User: The target is a type II toxin-antitoxin system RelE/ParE family toxin from Pseudonocardiaceae.

Target sequence: MRQPIWRYYEAPGGGQTAAREIAKELGGDVRLVAKLAGLQDRITSGETLPRDCTPLGDGLVEARLSVQRNEWRLFYAVREDGLVLLALCFAAKKSQTIPRMIKQARKRLAEWDRRV

Starting nanobody, numbered sequentially: EVQLVESGGGVVQPGGSLRLSCAASGSISRSYVMAWYRQAPGKQRELVALIRIDGLTISADSVKGRFTISRVNAKDTVYLQMNSLRPEDTALYYCYMAYVRGDREFGYWGQGTLVTVSS

Computed backbone of the complex, before any changes:
Amino acid sequence: MRQPIWRYYEAPGGGQTAAREIAKELGGDVRLVAKLAGLQDRITSGETLPRDCTPLGDGLVEARLSVQRNEWRLFYAVREDGLVLLALCFAAKKSQTIPRMIKQARKRLAEWDRRV
Amino acid sequence: EVQLVESGGGVVQPGGSLRLSCAASGSISRSYVMAWYRQAPGKQRELVALIRIDGLTISADSVKGRFTISRVNAKDTVYLQMNSLRPEDTALYYCYMAYVRGDREFGYWGQGTLVTVSS
């Protein structure tokens, strides 16, 4: 009955916010904006497609989208007993390597988890 | 299919305001992005502003602080409030709707409404 909601990582003190980073990465690319919103909606509703998501262990999930020939990754975690989808990192593959994105996402998730 | 009809264009003096409307023939409640584009004579079509289904907006730098995009899903309508208009805002303004089915995006364009800003 209750669906999870998206929340966006925000460092203590507000210096790093995933929402601001994602907005910058999206720019004015309407196609990319639409596809990310659609991917997030499928994750929220539990209606992910094949290849949408790959669990990475320790609660981290890699979500994928492509526009034309470019690929992006969204790293998120499921938290608060399934009620929160925490967006941790979003980047184009050509802009960052996947290991660097995972490292950042894990660092942010560890920080989030210490708040409890 | 969804048809988009723009209205509210016209001739206005610099510093004036206009409100553009885009009425959809079908529901926009599942459209992930609604946007306004514009095209001046001899120029490429450019994004003016977009609004996501969750309310997030992105605007071109040239219109930030002057133009506001909004959507009212119950009316199947998206709006562009245009304030402090300048001659360089003169263009044909197009409504655009994007939705996603599966992992593919689809888009629909309106026919456009003309905005002329002249002194």

Reply: All structures and binding outcomes here are computed predictions, not experimental measurements.

User: The binder's Ala98, in CDR3, grazes target Val30 and Ala34. What does Ala98Asn do?

Reply: It is predicted to be neutral, so the starting design stays. Asn98 brushes only target Ala34, and its amide finds no partner.

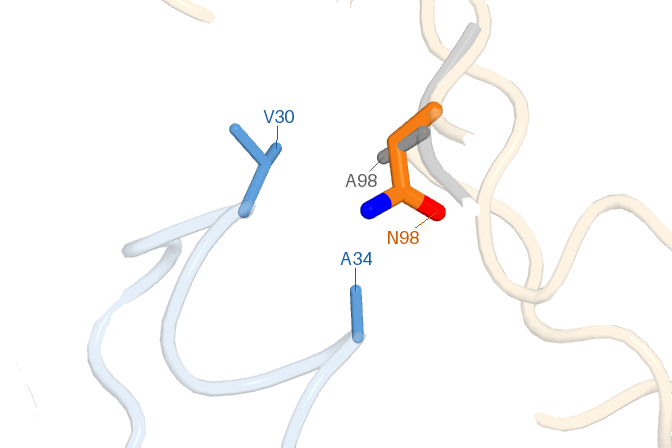
Ala98Asn near target Val30 and Ala34, with the old side chain gray, the new one orange and target residues blue. Only one of the repeated predictions is pictured each time, with dashes for its possible hydrogen bonds; the text follows the consensus of the predictions, so the two can differ.

User: Ile58 in CDR2 lightly touches target Ala23, Gly27, Gly28 and Val33. What about Ile58Gly?

Reply: Predicted affinity is lower, and no reliable pose emerges. Glycine removes a nonpolar side chain and may loosen the backbone.

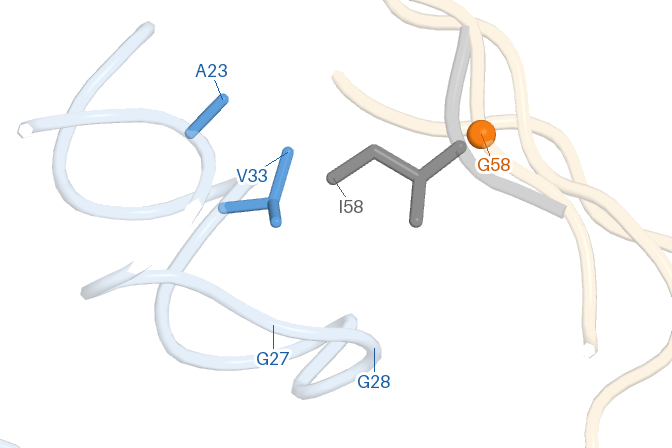
Ile58Gly overlaid on the earlier pose, near target Ala23, Gly27, Gly28 and Val33.

User: In CDR1, Val33 sits against target Val30, Val33 and Ala34, while Ala35 has no consistent contact. And Val33Ile+Ala35Trp?

Reply: This design is predicted to bind much more weakly, with its placement uncertain. The added bulk may not fit, though either mutation could be responsible.

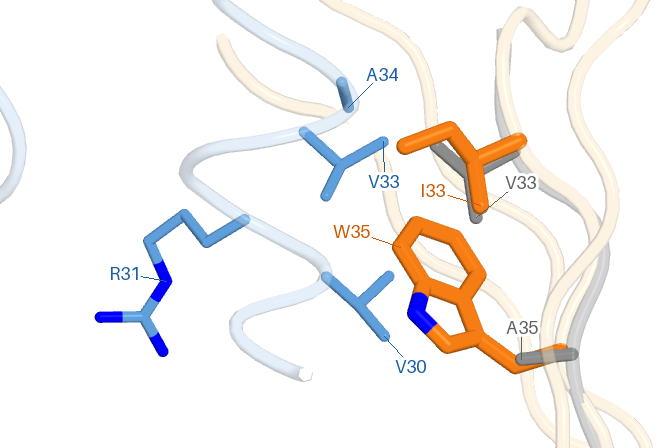
Val33Ile+Ala35Trp overlaid on the earlier pose, near target Val30, Arg31, Val33 and Ala34.

User: Tyr99 in CDR3 makes no lasting contact. How does Tyr99Phe fare?

Reply: Predicted affinity increases greatly, making this the best design so far. Phe99 only grazes target Ala34. Elsewhere, binder Ser31 replaces Tyr32 against target Asp41 and hydrogen-bonds to the target's Ala37 backbone, while binder Val100 meets target Lys35. Losing the hydroxyl may let the loops settle differently.

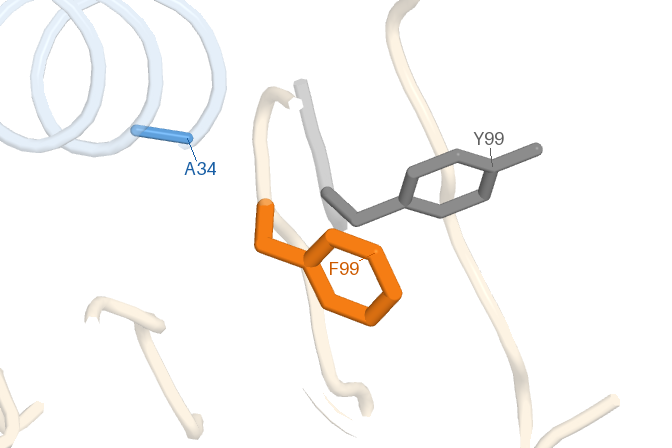
Tyr99Phe beside target Ala34.

User: Glu105 in CDR3 packs against and forms salt bridges with target Arg31 and Lys35. What happens with Glu105Asp?

Reply: Predicted affinity falls sharply from the best design so far. Asp105 keeps the Lys35 bridge but loses the Arg31 bridge and the packing, probably because it is too short to serve both target residues.

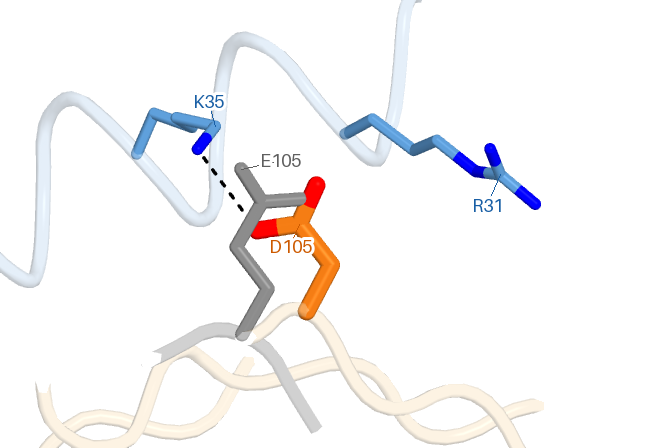
Glu105Asp with target Arg31 and Lys35.

User: Neither Tyr32 in CDR1 nor Gly107 in CDR3 has a steady contact now. What about Tyr32Asn+Gly107Asp?

Reply: It is expected to be a stronger binder, and both mutations carry forward. Asp107 forms a salt bridge with target Arg31, while Asn32 has no steady partner. Binder Arg52 and Asp54 also gain hydrogen bonds to target Tyr8. The new charge pair plausibly helps, but neither mutation is tested alone.

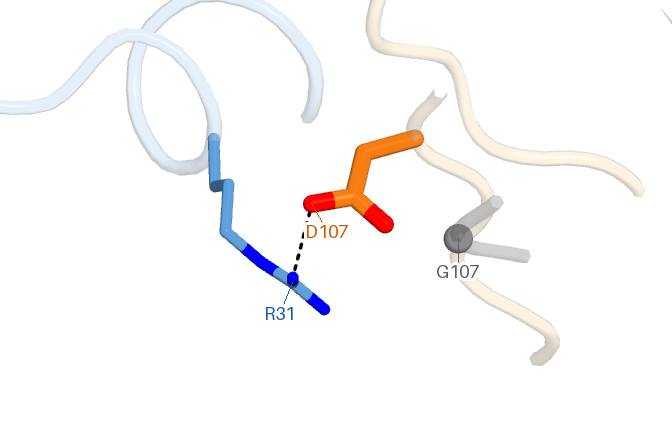
Gly107Asp with target Arg31.

User: Ser31 in CDR1 rests on target Ala37. Arg52 in CDR2 lies against target Val33 and Ala37 and hydrogen-bonds to Tyr8 and Gln40. And Ser31Tyr+Arg52Lys?

Reply: Predicted affinity decreases. Tyr31 reaches target Trp6, Ala37 and Asp41, while Lys52 keeps both hydrogen bonds but leaves Ala37. Binder Val33 loses target Val30, so the new contacts may come at the expense of central packing.

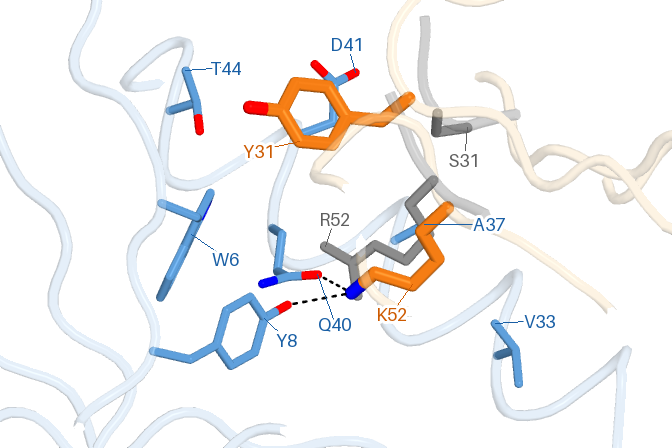
Ser31Tyr+Arg52Lys near target Trp6, Tyr8, Val33, Ala37, Gln40 and Asp41.

User: In CDR2, Leu50 covers target Val30 and Val33, and Leu56 meets target Tyr8 and Ala19. What does Leu50Thr+Leu56Phe do?

Reply: The pair is predicted to be deleterious. Thr50 retains only target Val30, and Phe56 trades target Tyr8 for Ile22. Smaller, more polar threonine probably covers the valines less well, though the two effects are not separated here.

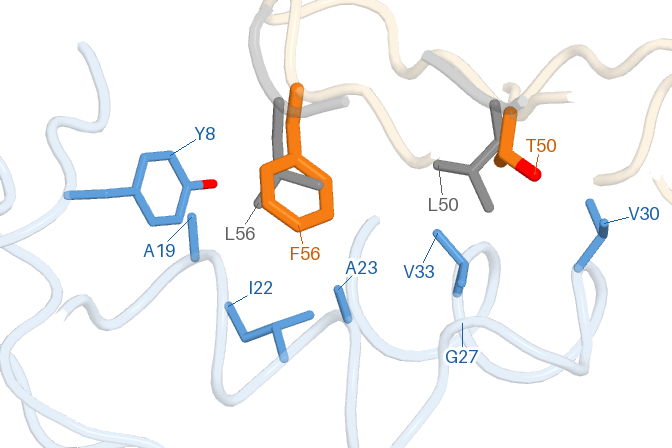
Leu50Thr+Leu56Phe near target Tyr8, Ala19, Ile22, Val30 and Val33.

User: Asp54 in CDR2 touches and hydrogen-bonds to target Tyr8. What about Asp54Ser?

Reply: The design is expected to be a much weaker binder. Ser54 has no stable contact, and the nanobody adopts a different pose. The carboxylate's bond to the tyrosine may help fix the orientation.

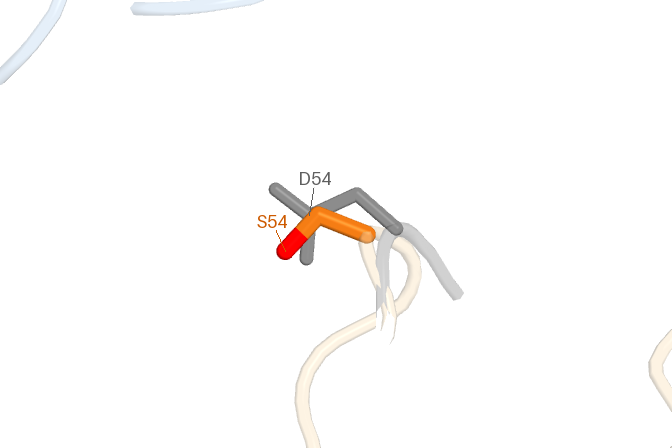
Asp54Ser, with the old binder overlaid on the new pose and no target residue close enough to draw.

User: Arg52 still contacts target Tyr8, Val33, Ala37 and Gln40, and Phe99 brushes target Ala34. How does Arg52Tyr+Phe99Lys fare?

Reply: Predicted affinity is much lower. Tyr52 stays against target Val33 and Ala37 without the hydrogen bonds, Lys99 has no steady contact, and binder Arg30 loses its salt bridge to target Asp41. Either a rigid ring at 52 or a charge at 99 could unsettle the loops.

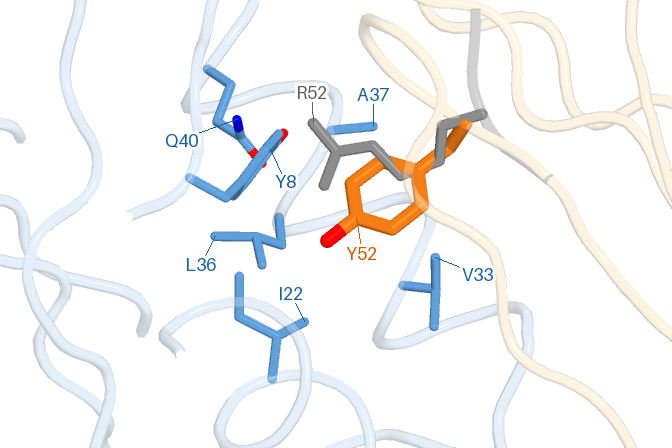
Arg52Tyr near target Tyr8, Val33, Ala37 and Gln40.

User: Ser31 touches target Ala37, and binder Val33 nestles among target Val30, Val33 and Ala34. And Ser31Ile+Val33Asp?

Reply: It is predicted to bind far more weakly, and no dependable pose is found. Burying a carboxylate in that nonpolar patch is probably costly, although Ile31 may contribute.

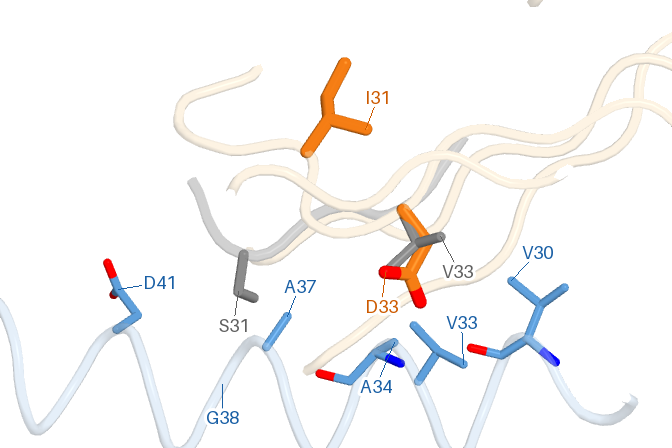
Ser31Ile+Val33Asp overlaid on the earlier pose, near target Val30, Val33, Ala34 and Ala37.

User: Ala35 in CDR1 now just reaches target Val30. What happens with Ala35Leu?

Reply: Predicted affinity drops steeply. Leu35 presses against target Val30, but binder Val33 and framework residues Tyr37 and Leu47 all lose that valine. The larger side chain seems to fill the space where it otherwise sits.

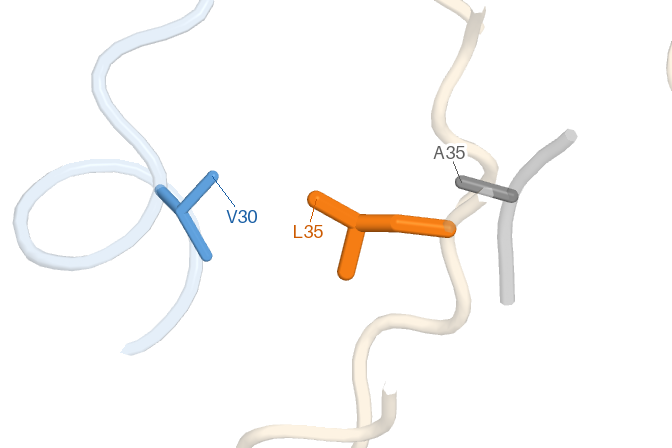
Ala35Leu beside target Val30.

User: Arg52 hydrogen-bonds to target Tyr8 and Gln40 and lies across Val33 and Ala37. What about Arg52Met?

Reply: This design is predicted to bind more tightly and becomes the best design so far. Met52 keeps the packing on target Val33 and Ala37 and gives up both hydrogen bonds. A flexible, uncharged chain may cover this patch without the cost of pulling a charge from water.

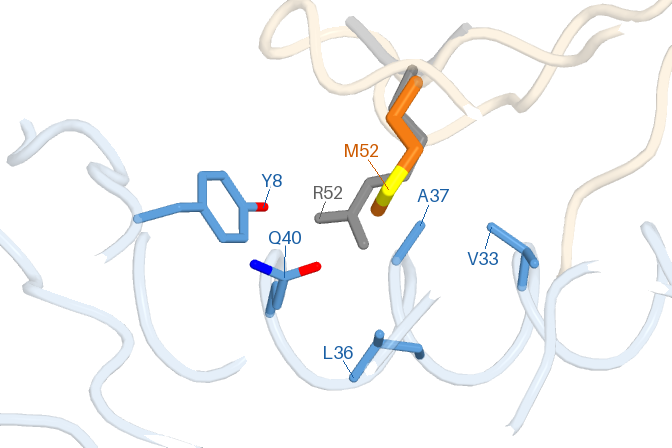
Arg52Met near target Tyr8, Val33, Leu36, Ala37 and Gln40.

User: Leu56 contacts target Tyr8 and Ala19. What does Leu56Phe do alone?

Reply: Predicted affinity is about the same, so Leu56 stays. Phe56 adds target Ile22, while binder Asp107 loses its bridge to target Arg31, perhaps offsetting the gain. This points to Leu50Thr in the earlier pair, though position 52 has changed since.

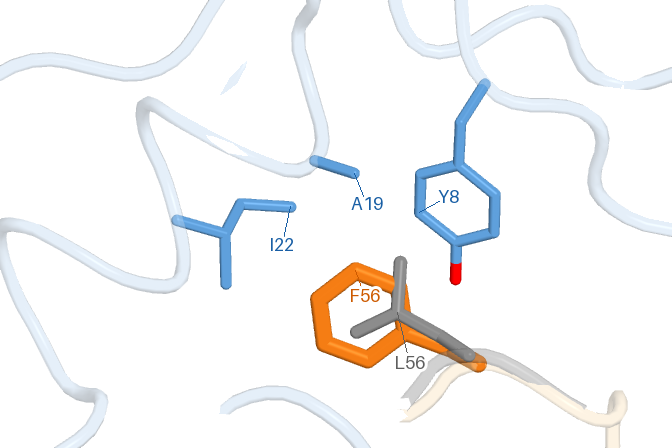
Leu56Phe with target Tyr8, Ala19 and Ile22.

User: Tyr96 in CDR3 leans on target Val30 and hydrogen-bonds to Arg31. And Tyr96Phe?

Reply: It is predicted to be neutral and is not kept. Phe96 lies against both target residues, suggesting that the ring matters more than the hydroxyl.

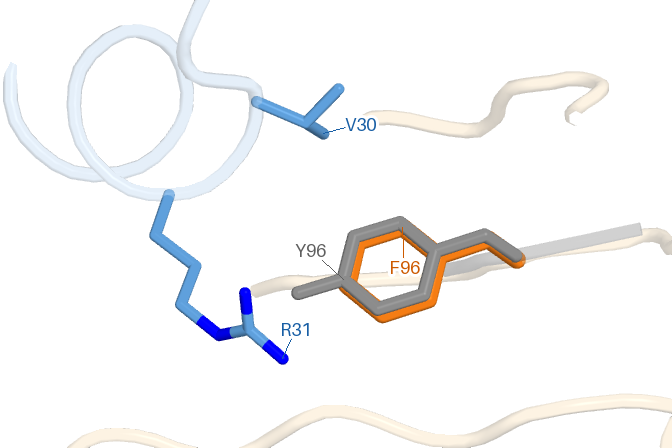
Tyr96Phe with target Val30 and Arg31.

User: Ser31 now touches target Asp41, and Met52 covers target Val33 and Ala37. How does Ser31Asp+Met52Tyr fare?

Reply: The pair is predicted to be strongly deleterious. Asp31 meets target Gly38 and Asp41, bringing two negative charges together, and Tyr52 loses target Ala37. Repulsion and poorer packing could both contribute.

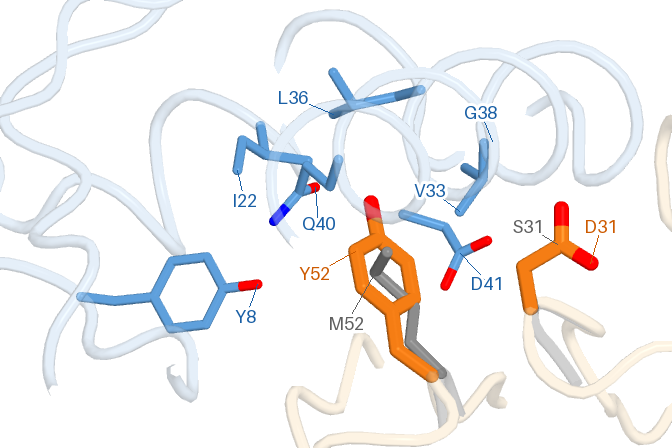
Ser31Asp+Met52Tyr near target Tyr8, Val33, Gly38 and Asp41.

User: Ala98 still skims target Val30 and Ala34. What about Ala98Gly?

Reply: Predicted affinity is lower. Gly98 grazes only target Ala34, but so does the neutral Asn98, so contacts do not explain it. Glycine may make CDR3 too flexible.

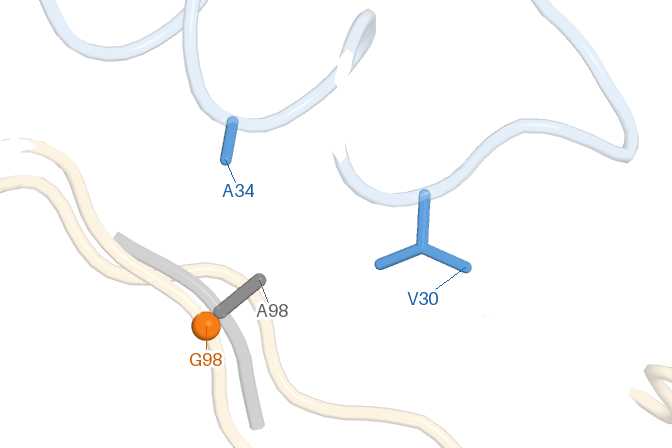
Ala98Gly near target Val30 and Ala34.

User: In CDR3, Val100 and Glu105 both touch target Lys35, Glu105 with a salt bridge. And Val100Ile+Glu105Phe?

Reply: It is expected to be a weaker binder. Ile100 adds target Ala34, and Phe105 rests on target Arg31 and Ala34. The Lys35 bridge disappears, as does binder Asp107's bridge to target Arg31, and the added packing probably cannot replace them.

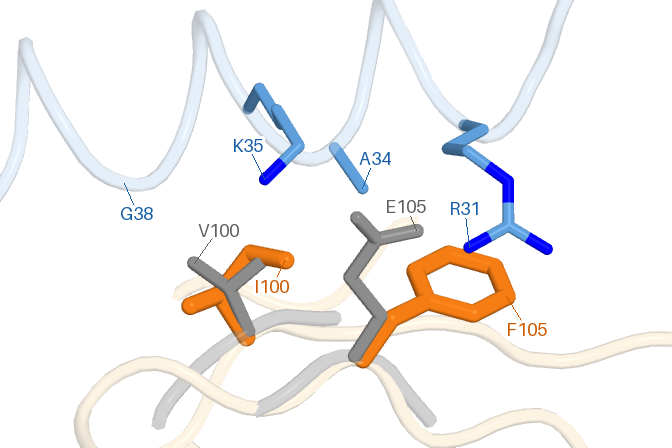
Val100Ile+Glu105Phe near target Arg31, Ala34, Lys35 and Gly38.

User: Which design is best overall?

Reply: The one carrying Tyr32Asn+Arg52Met+Tyr99Phe+Gly107Asp. It is predicted to bind much more tightly than the start, with a confidently modelled interface.

Final sequence: EVQLVESGGGVVQPGGSLRLSCAASGSISRSNVMAWYRQAPGKQRELVALIMIDGLTISADSVKGRFTISRVNAKDTVYLQMNSLRPEDTALYYCYMAFVRGDREFDYWGQGTLVTVSS

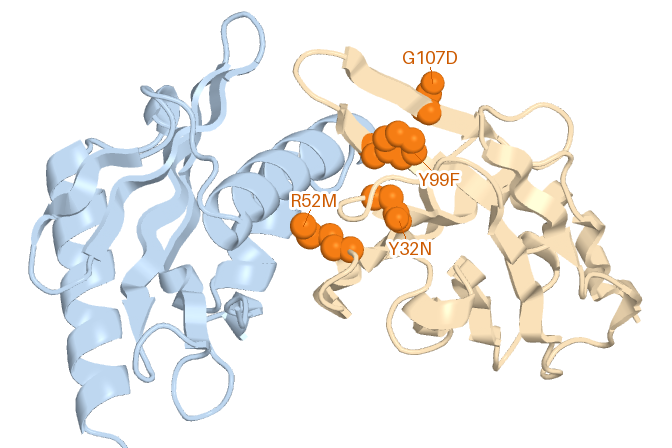
The final complex, with the target pale blue, the binder pale orange and side chains that differ from the start as orange spheres.

User: What does this target want from a binder?

Reply: The predictions favor snug nonpolar coverage of the target helix bearing Val30, Val33, Ala34 and Ala37. Binder Val33, Tyr37, Leu47, Leu50 and an aromatic ring at 96 surround target Val30, with a small Ala35 leaving it room. Methionine suits position 52, and phenylalanine is favored over tyrosine at 99 despite little direct contact. Leucine or phenylalanine at 56 and isoleucine at 58 extend the nonpolar surface.

Around this core, the predictions favor matched polar partners: binder Asp54 for target Tyr8, the longer Glu105 for target Lys35, Asp107 for target Arg31, and Arg30 for target Asp41.

They disfavor bulk at binder position 35, glycine at 58 or 98, serine at 54 and aspartate at 105. On the less certain evidence of paired mutations, they also disfavor aspartate at 31 or 33, threonine at 50 and tyrosine at 52.